# Side-chain changes in a nanobody designed against a Suillus G domain-containing protein

The starting design is a 124-residue nanobody (VHH) modelled against a largely helical patch of a G domain-containing protein from Suillus. All structures and binding effects here are computed, not measured, and may be mistaken.

Target sequence: MSTNIRNIVIFGESGVGKSSVINLLAGRQVAKTSPDTKHCTLRYEAYNITIRDVPYRIYDTAGVDGNRMDPSGFLDAVTNADKLMKELRDRGGVHLLLYCIKAGRIPPTFITNYRLFYEFFFEEKIPVALIVTHLEREDPMDHWYTRNKGSFDRHAVKCVDHACITAAANLDPKYRKQCNESKEVAMDLIARHQHTVVDWNGGEGWLARFIGKLKDILTGRPSKSDFHGVLTKRCGMEDSLAKRVIQNLQLNG

Starting nanobody: EVQLVESGGGLVQPGGSLRLSCAASGFTFSVYAMSWVRQAPGKGLEWIGRIFAGGLETYNPSLESLVTISRDNSKNTLYLQMNSLRAEDTATYYCARIGGYGGSSGSLIGLDVWGQGTTVTVSS

The predicted pose of the binder on its target:
């Protein structure tokens, strides 16, 4: 039996059911199903969960709830991104991303979170699988994906796998079969990817590259002194590099 | 090389029973959901059922009373037990690996690796 822990990042907007998916995988209530109470993009909670006898560490990571980020949210996201990257490096990297969305109309912010996590943070190096929740009224649940695949293709979304599930802890016995199957589907998705090898840890200059990309969703500008403080004191960036990052953001924006 | 090889097909009398086997190689069998599918002569594919890596079984409702799917992860083998066979059960039987989610029932979506099939003929 392997003692190595595999690291997974799950992300998505508030209210899409990320905590419910984590609890479904754990078979018990380990994550609280409470809404994010403030703009805490890239803030994470980590859970150790055994799936098919393999230990995983799952990072429940806050996404963006709109398509813009104000200066205060931006500074917090930079701080949280640095902390998350350092944590992932200390744990041997990450091998799978789970993008959690709620069934229904695909929101405009879907592309924003896809870009933020897959393209900006993970630099297209970590495979991403889609988890669609709240499908208890579909039969078969996978029909939702078939109907909506064209929308993902139009946005050039590169998911390697998907799961169409219900993770609702509910009182209606008529959904019990679908919930039981959903647990198996979600566990099998993760197990299919347990041997994926990813040789990526961001490398040198990752934070500066991430900040450069993050400007695409920034509205307004943080003060130079606040941004400098975040980069040097919270993130440990060298003073000369921090000044160049701030200058580059202002020159290109 | 990823392979699935079915065996156990042949001629059987109406009312008889038969167990098909599917030997898997070239991948980690124990972490994949597996499915059985059949095709009667001149007909389309008919999903029989699936077994998840954890052992949960789901079936085509029209076949549920006639078949049982099982697996032995230590032998990398999938099984299909068929009972009370009828002439209409004459078909080529395929095992398949589920590489993506295929839905709750009746789904052929996500079957990424197929065996060559084994032929079952139910005739007096």
């Amino acid at each position: 039996m392997s003692t190595n822990i595999r690291n997974i990042v799950i992300f998505g907007e508030s209210g899409v059911g990320k905590s419910s998916v984590i609890n479904l995988l754990a078979g018990r209530q380990v994550a609280k199903t409470s809404p994010d109470t403030k703009h805490c993009t890239l803030r994470y909670e980590a859970y150790n969960i055994t799936i098919r006898d393999v230990p995983y560490r799952i990072y429940d990571t806050a996404g963006v709830d709109g398509n813009r980020m104000d200066p205060s949210g931006f500074l917090d996201a930079v701080t949280n991104a640095d902390k998350l990257m350092k944590e992932l490096r200390d744990r041997g990297g990450v091998h799978l991303l789970l993008y959690c969305i709620k069934a229904g109309r695909i929101p405009p912010t879907f592309i924003t979170n896809y870009r933020l996590f897959y393209e900006f943070f993970f630099e297209e190096k970590i495979p991403v699988a889609l988890i669609v929740t709240h499908l208890e009224r579909e039969d078969p649940m996978d029909h939702w994906y078939t109907r909506n695949k064209g929308s993902f293709d139009r946005h050039a979304v590169k998911c390697v796998d998907h799961a169409c599930i219900t993770a609702a802890a509910n009182l209606d016995p008529k959904y019990r079969k679908q919930c039981n199957e959903s647990k198996e589907v979600a566990m099998d998705l993760i197990a299919r990817h347990q041997h994926t090898v990813v040789d990526w840890n961001g490398g040198e200059g990752w934070l500066a590259r991430f900040i450069g990309k993050l400007k695409d969703i920034l509205t307004g500008r943080p003060s130079k002194s606040d941004f400098h403080g975040v980069l040097t004191k919270r993130c440990g960036m060298e003073d000369s590099l921090a000044k160049r990052v701030i200058q580059n953001l202002q020159l290109n924006g | 090389e990823v392979q699935l090889v079915e065996s156990g097909g042949g001629l059987v009398q109406p009312g008889g029973s038969l167990r098909l086997s599917c030997a898997a190689s070239g991948f980690t069998f124990s972490v994949y959901a597996m499915s059985w599918v059949r095709q009667a002569p001149g007909k389309g594919l008919e999903w029989i059922g699936r077994i998840f890596a954890g052992g949960l079984e789901t079936y085509n409702p029209s076949l549920e009373s006639l078949v049982t799917i099982s697996r032995d992860n230590s032998k990398n083998t999938l099984y299909l037990q068929m009972n009370s066979l009828r002439a209409e059960d004459t078909a080529t039987y395929y095992c398949a690996r589920i590489g993506g989610y295929g839905g709750s029932s009746g789904s052929l979506i996500g079957l990424d690796v197929w065996g060559q099939g084994t032929t079952v003929t139910v005739s007096s």

Numbering runs sequentially along each chain, without an antibody scheme. In the binder's CDR2, Phe52 rests on target Glu184, Val185 and Asp188, Arg50 forms a salt bridge with target Glu181, and Leu56 and Thr58 lie along the same helix. Tyr32 in CDR1 leans on target Arg192, and Ser104 in CDR3 meets target Pro140. Each variant is made from, and compared with, the best design so far, called the template.

## 1. F52E+G54L

F52E+G54L is predicted to diminish binding greatly. Binder Phe52 originally covers target Glu184, Val185 and Asp188, while Gly54 grazes target Arg52 and Glu184. The variant cannot be placed reliably. A carboxylate may be repelled by this acidic patch, and leucine may crowd it, but the two effects are not separated.

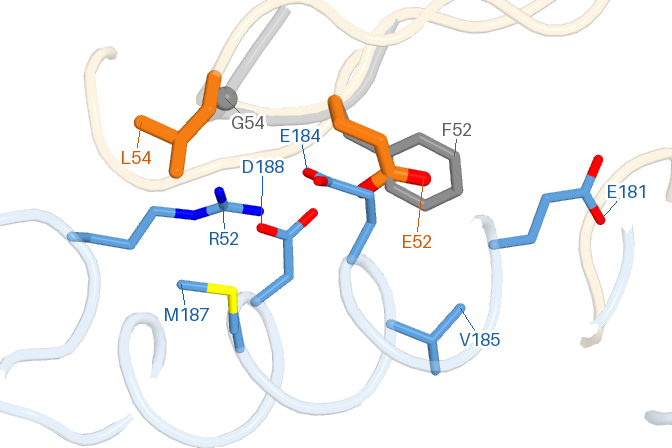
F52E+G54L laid onto the template's pose, with old side chains gray, new ones orange and target residues, including Arg52, Glu184 and Asp188, blue. Here and below, any dashes link polar atoms that lie close in one sampled model; the text goes by what most predictions agree on, which may be fewer bonds.

## 2. G99Q+G100Q

G99Q+G100Q underperforms in silico. Both CDR3 glycines lightly touch target Arg192, and Gly100 also brushes target Asp161. With two glutamines, the binding position becomes uncertain, perhaps because the loop needs glycine's small size or flexibility.

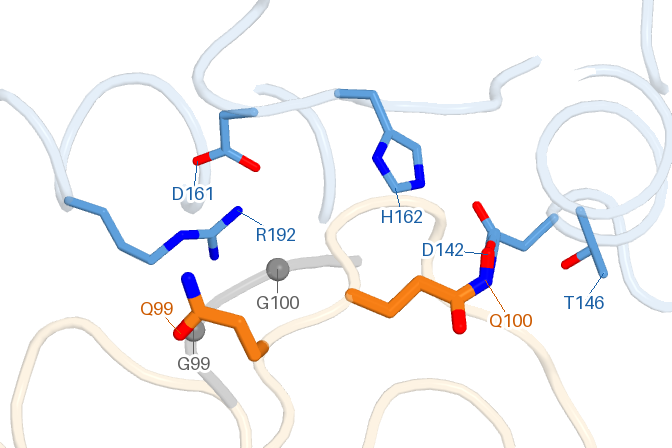
G99Q+G100Q with target Asp161, His162 and Arg192.

## 3. V31I+A33G

V31I+A33G comes out ahead in the prediction and becomes the template. Binder Val31 only skims target Ala191, Arg192 and Gln194, whereas Ile31 settles against Ala191 and Gln194. Binder position 33 keeps its marginal contact with target Asp188. Isoleucine's extra carbon plausibly fills a gap, although neither change is tested alone.

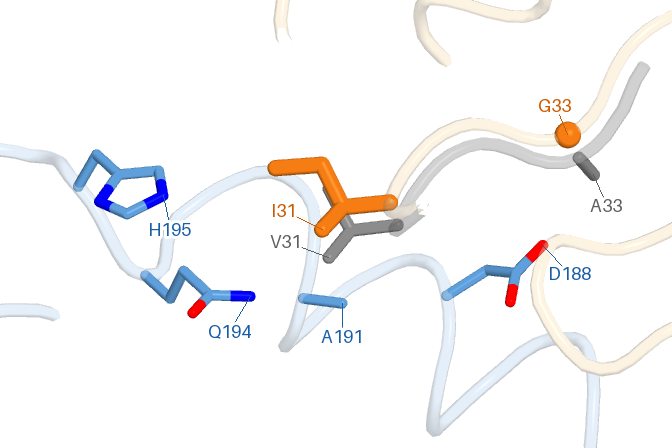
V31I+A33G with target Asp188, Ala191 and Gln194.

## 4. G54P

With G54P, predicted binding is much weaker. Binder Gly54 lies just within reach of target Arg52, Glu184 and Asp188. Proline presses against Arg52, and binder Ile109 gains a contact with target Thr146. These gains do not explain the loss; proline's ring may restrict a backbone conformation that CDR2 needs.

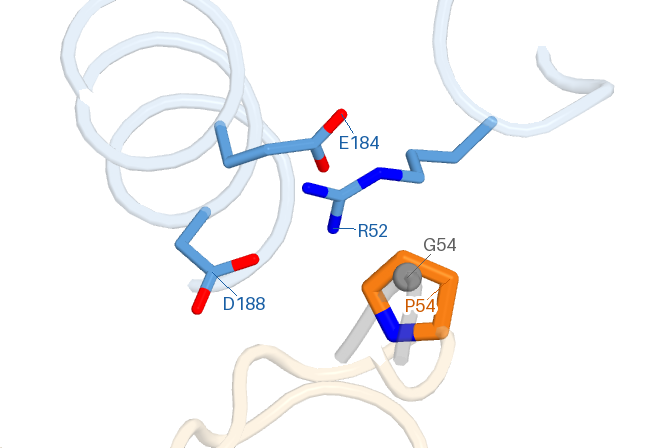
G54P with target Arg52, Glu184 and Asp188.

## 5. A53S+L56T

A53S+L56T is predicted to boost binding, and both changes are carried forward. Binder Ala53 touches target Arg52 and hydrogen-bonds to target Asp188 through its backbone. Ser53 keeps that bond and adds side-chain hydrogen bonds to both residues. Binder Thr56, like the leucine it replaces, lies against target Glu184. Small hydroxyl-bearing side chains seem to suit this charged surface.

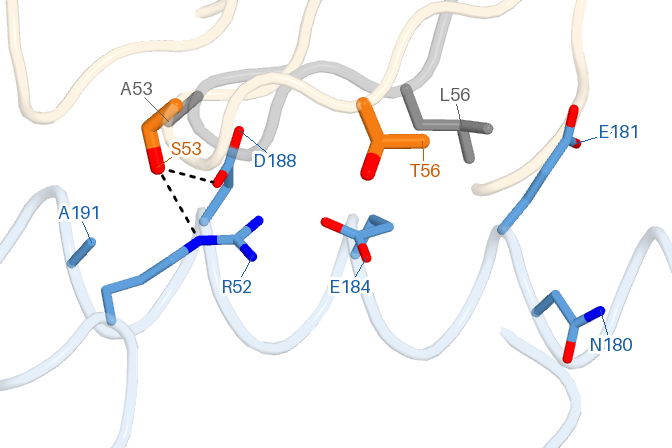
A53S+L56T with target Arg52, Glu184 and Asp188.

## 6. G33S+S53R

The G33S+S53R variant is expected to be a far weaker binder. In the template, Ser53 links target Arg52 and Asp188, with binder Gly33 close to the aspartate. No dependable arrangement emerges for the variant. Arginine may be too long for the serine's niche and may repel target Arg52, though binder Ser33 could also contribute.

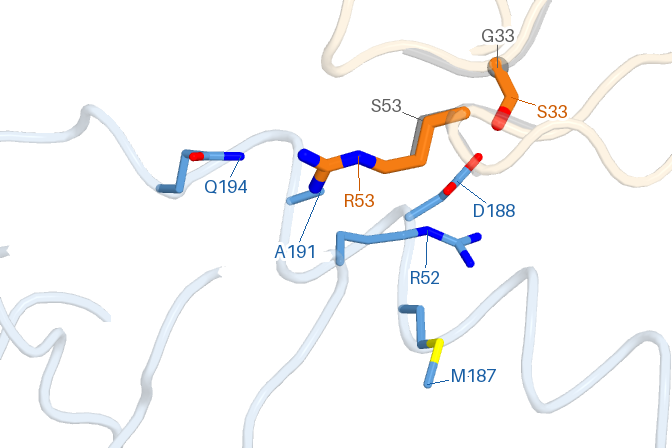
G33S+S53R laid onto the template's pose, with target Arg52, Asp188 and Ala191.

## 7. G54L

G54L alone falls far behind in the prediction. Binder Gly54 makes only glancing contact with target Arg52 and Asp188, yet leucine leaves the complex poorly defined. Together with the proline result, this suggests that the position needs glycine's compactness or backbone freedom. It also means that the loss in variant 1 cannot be assigned to F52E alone.

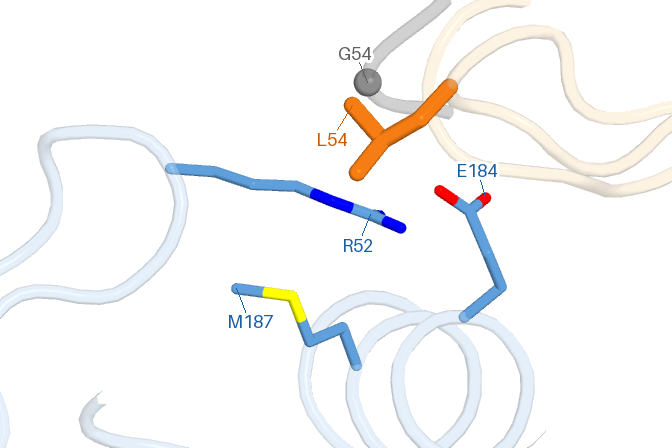
G54L with target Arg52, Glu184 and Met187.

## 8. S53A

The reversion S53A weakens predicted binding. Binder Ala53 retains the backbone hydrogen bond to target Asp188 but loses the side-chain bonds to target Arg52 and Asp188. Because binder Thr56 stays in place, this comparison isolates the serine and suggests that its hydroxyl is useful. The template keeps Ser53.

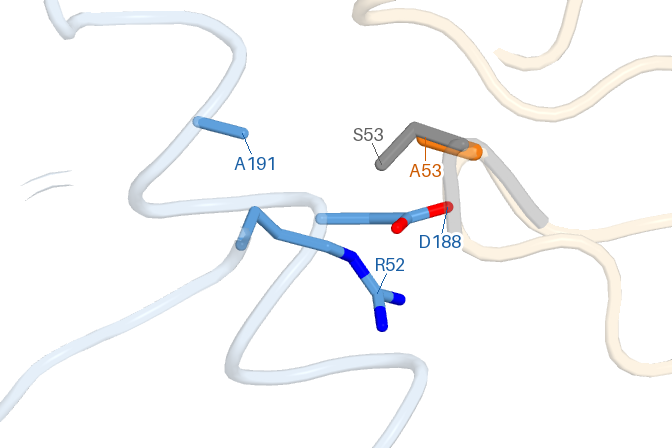
S53A with target Arg52, Asp188 and Ala191.

## 9. I31L+Y32E

I31L+Y32E underperforms by a wide margin in silico. In this template, Ile31 sits against target Ala191 and Arg192; Leu31 meets target Gln194 instead. Binder Glu32 still touches Arg192, as tyrosine does, but forms no salt bridge despite its opposite charge. The altered branching at 31, the loss of the broad aromatic ring at 32, or both may be responsible.

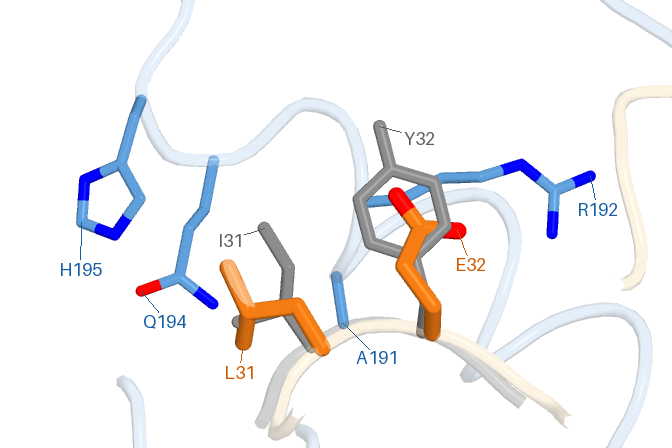
I31L+Y32E with target Ala191, Arg192 and Gln194.

## 10. I31Q+S104L

Predicted binding is far weaker for I31Q+S104L. Beforehand, binder Ile31 contacts target Ala191 and Arg192, while Ser104 rests on target Pro140 and hydrogen-bonds to the backbone of Met141. The variant's placement is unresolved. Glutamine makes a nonpolar side chain polar and leucine removes a bonding hydroxyl, so either could account for the decline.

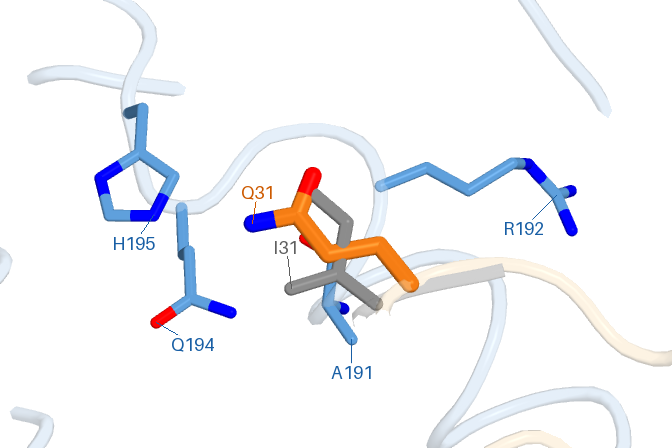
I31Q with target Ala191, Arg192 and Gln194.

## 11. R50Y+Y101D

R50Y+Y101D is predicted to diminish binding sharply. Binder Arg50 pairs with target Glu181, and Tyr101 grazes target Asp161, His162 and Arg192. The variant has no trustworthy binding geometry. Tyrosine cannot replace the salt bridge, and aspartate brings negative charge near Asp161, so a poorer charge match is a plausible cause.

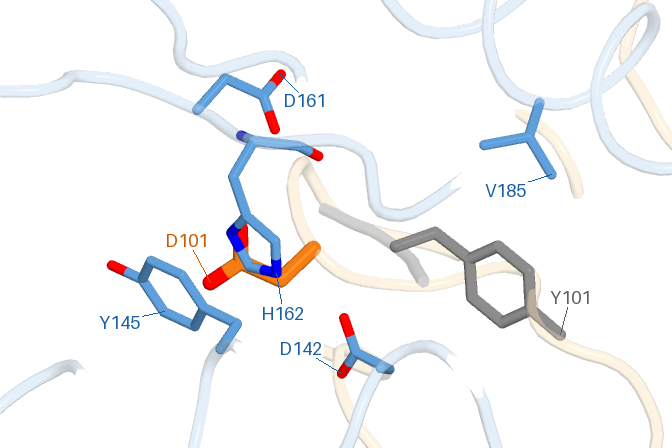
Y101D laid onto the template's pose, with target Asp142, Asp161 and His162.

## 12. R50F+S53R

R50F+S53R comes out far behind in the prediction. The changes remove the binder side chains that pair with target Glu181 and bridge target Arg52 and Asp188, and the new contacts cannot be assigned with confidence. Losing both polar anchors probably matters, but their shares are unknown.

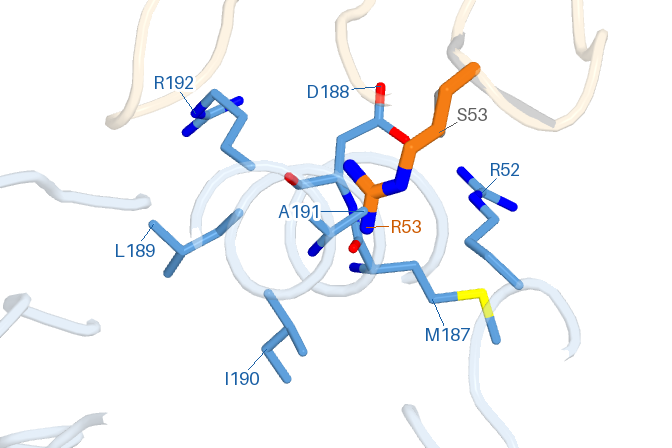
S53R laid onto the template's pose, with target Arg52, Asp188 and Ala191.

## 13. G103A+S105G

G103A+S105G leaves predicted binding about the same, so the template stands. Binder Gly103 only brushes target Asp142 and Val185, whereas Ala103 nestles against target Met141, Glu181 and Ser182 and forms a backbone-to-backbone hydrogen bond with Cys164. At binder position 105, the hydrogen bond to Glu181 passes from side chain to backbone. The changes may offset each other, or both may matter little.

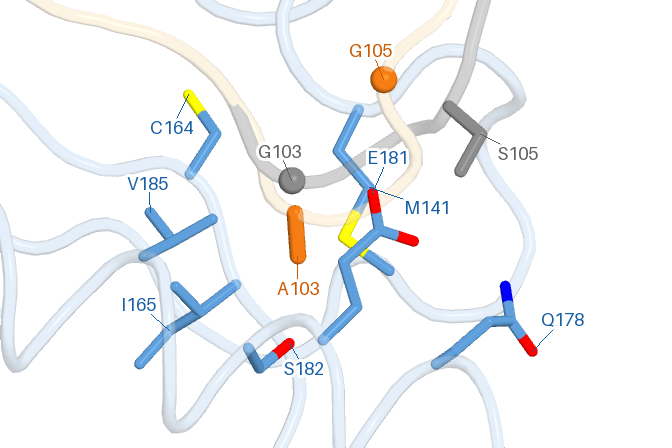
G103A+S105G with target Met141, Cys164, Glu181 and Ser182.

## 14. I31E+R50Y

I31E+R50Y is expected to give a much weaker binder. Binder position 31 trades its packing on target Ala191 and Arg192 for contact with Gln194 and hydrogen bonds to Gln194 and His195. Binder Ser107 also reaches target Pro140. Tyr50, however, finds no stable partner in place of arginine's salt bridge to target Glu181. The new contacts apparently fail to compensate for those lost.

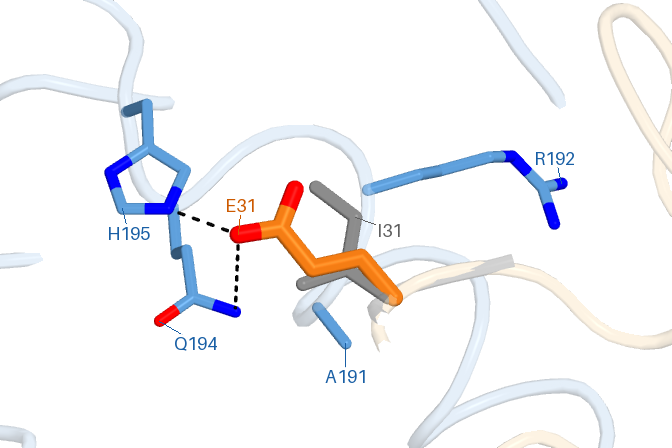
I31E with target Ala191, Arg192, Gln194 and His195.

## 15. Y101G

Y101G outperforms the template in silico and is kept. Despite its size, binder Tyr101 scarcely engages target Asp161, His162 and Arg192. Gly101 uses its backbone to hydrogen-bond with Asp161 and with the backbone of His162, while binder Gly103 and Ser104 gain hydrogen bonds to target Asp142. Removing the ring probably lets CDR3 settle closer to the surface.

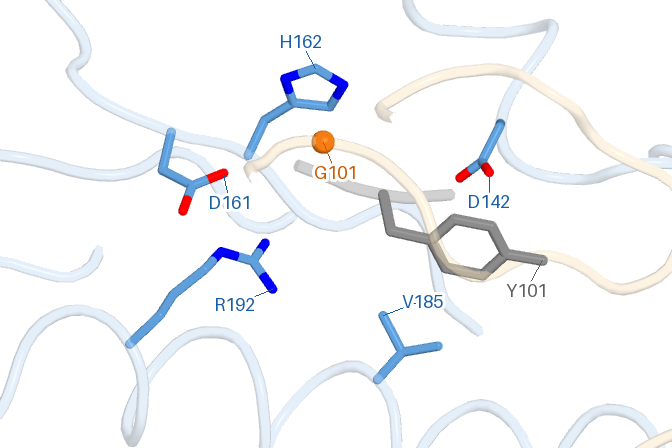
Y101G with target Asp142, Asp161 and His162.

## The final design and what the target favors

The best design overall is variant 15, which carries V31I+A33G+A53S+L56T+Y101G. Its predicted binding is much stronger than that of the starting design, and its interface is modelled with confidence.

Final nanobody: EVQLVESGGGLVQPGGSLRLSCAASGFTFSIYGMSWVRQAPGKGLEWIGRIFSGGTETYNPSLESLVTISRDNSKNTLYLQMNSLRAEDTATYYCARIGGGGGSSGSLIGLDVWGQGTTVTVSS

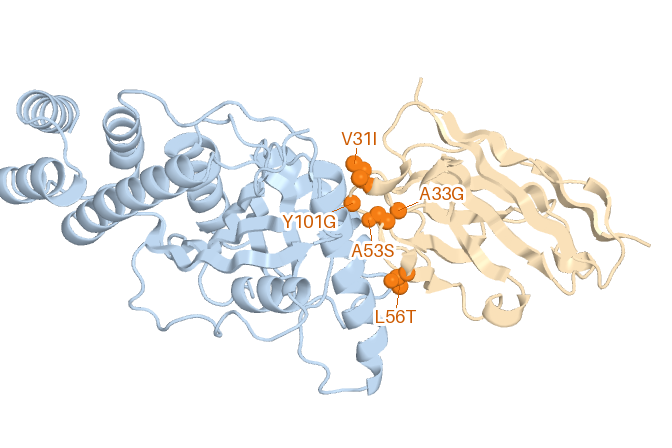
The whole final complex, with the target pale blue, the binder pale orange and side chains that differ from the start as orange spheres.

The predictions favor a binder that holds the target's helix through CDR1 and CDR2. In CDR1, nonpolar Ile31 and aromatic Tyr32 lie against target Arg192. In CDR2, positively charged Arg50 pairs with target Glu181, and aromatic Phe52 covers target Glu184, Val185 and Asp188. Small hydroxyl side chains complete the patch: Ser53 bonds to target Arg52 and Asp188, and Thr56 to target Glu184. Of these binder residues, only Ser53 is tested on its own.

In CDR3, the predictions favor small residues that allow close hydrogen bonding. Gly101 meets target Asp161 and His162, and Ser105 bonds to target Glu181. Gly103, Ser104 and Ser107 converge on target Asp142, with nonpolar Ile109 packed alongside.

The predictions disfavor leucine or proline in place of binder Gly54, alanine at 53 and tyrosine at 101. With less certainty, because the changes come in pairs, they also disfavor aromatic residues at 50, arginine at 53, glutamines at 99 and 100, leucine or polar residues at 31, leucine at 104, and acidic residues at 32, 52 or 101.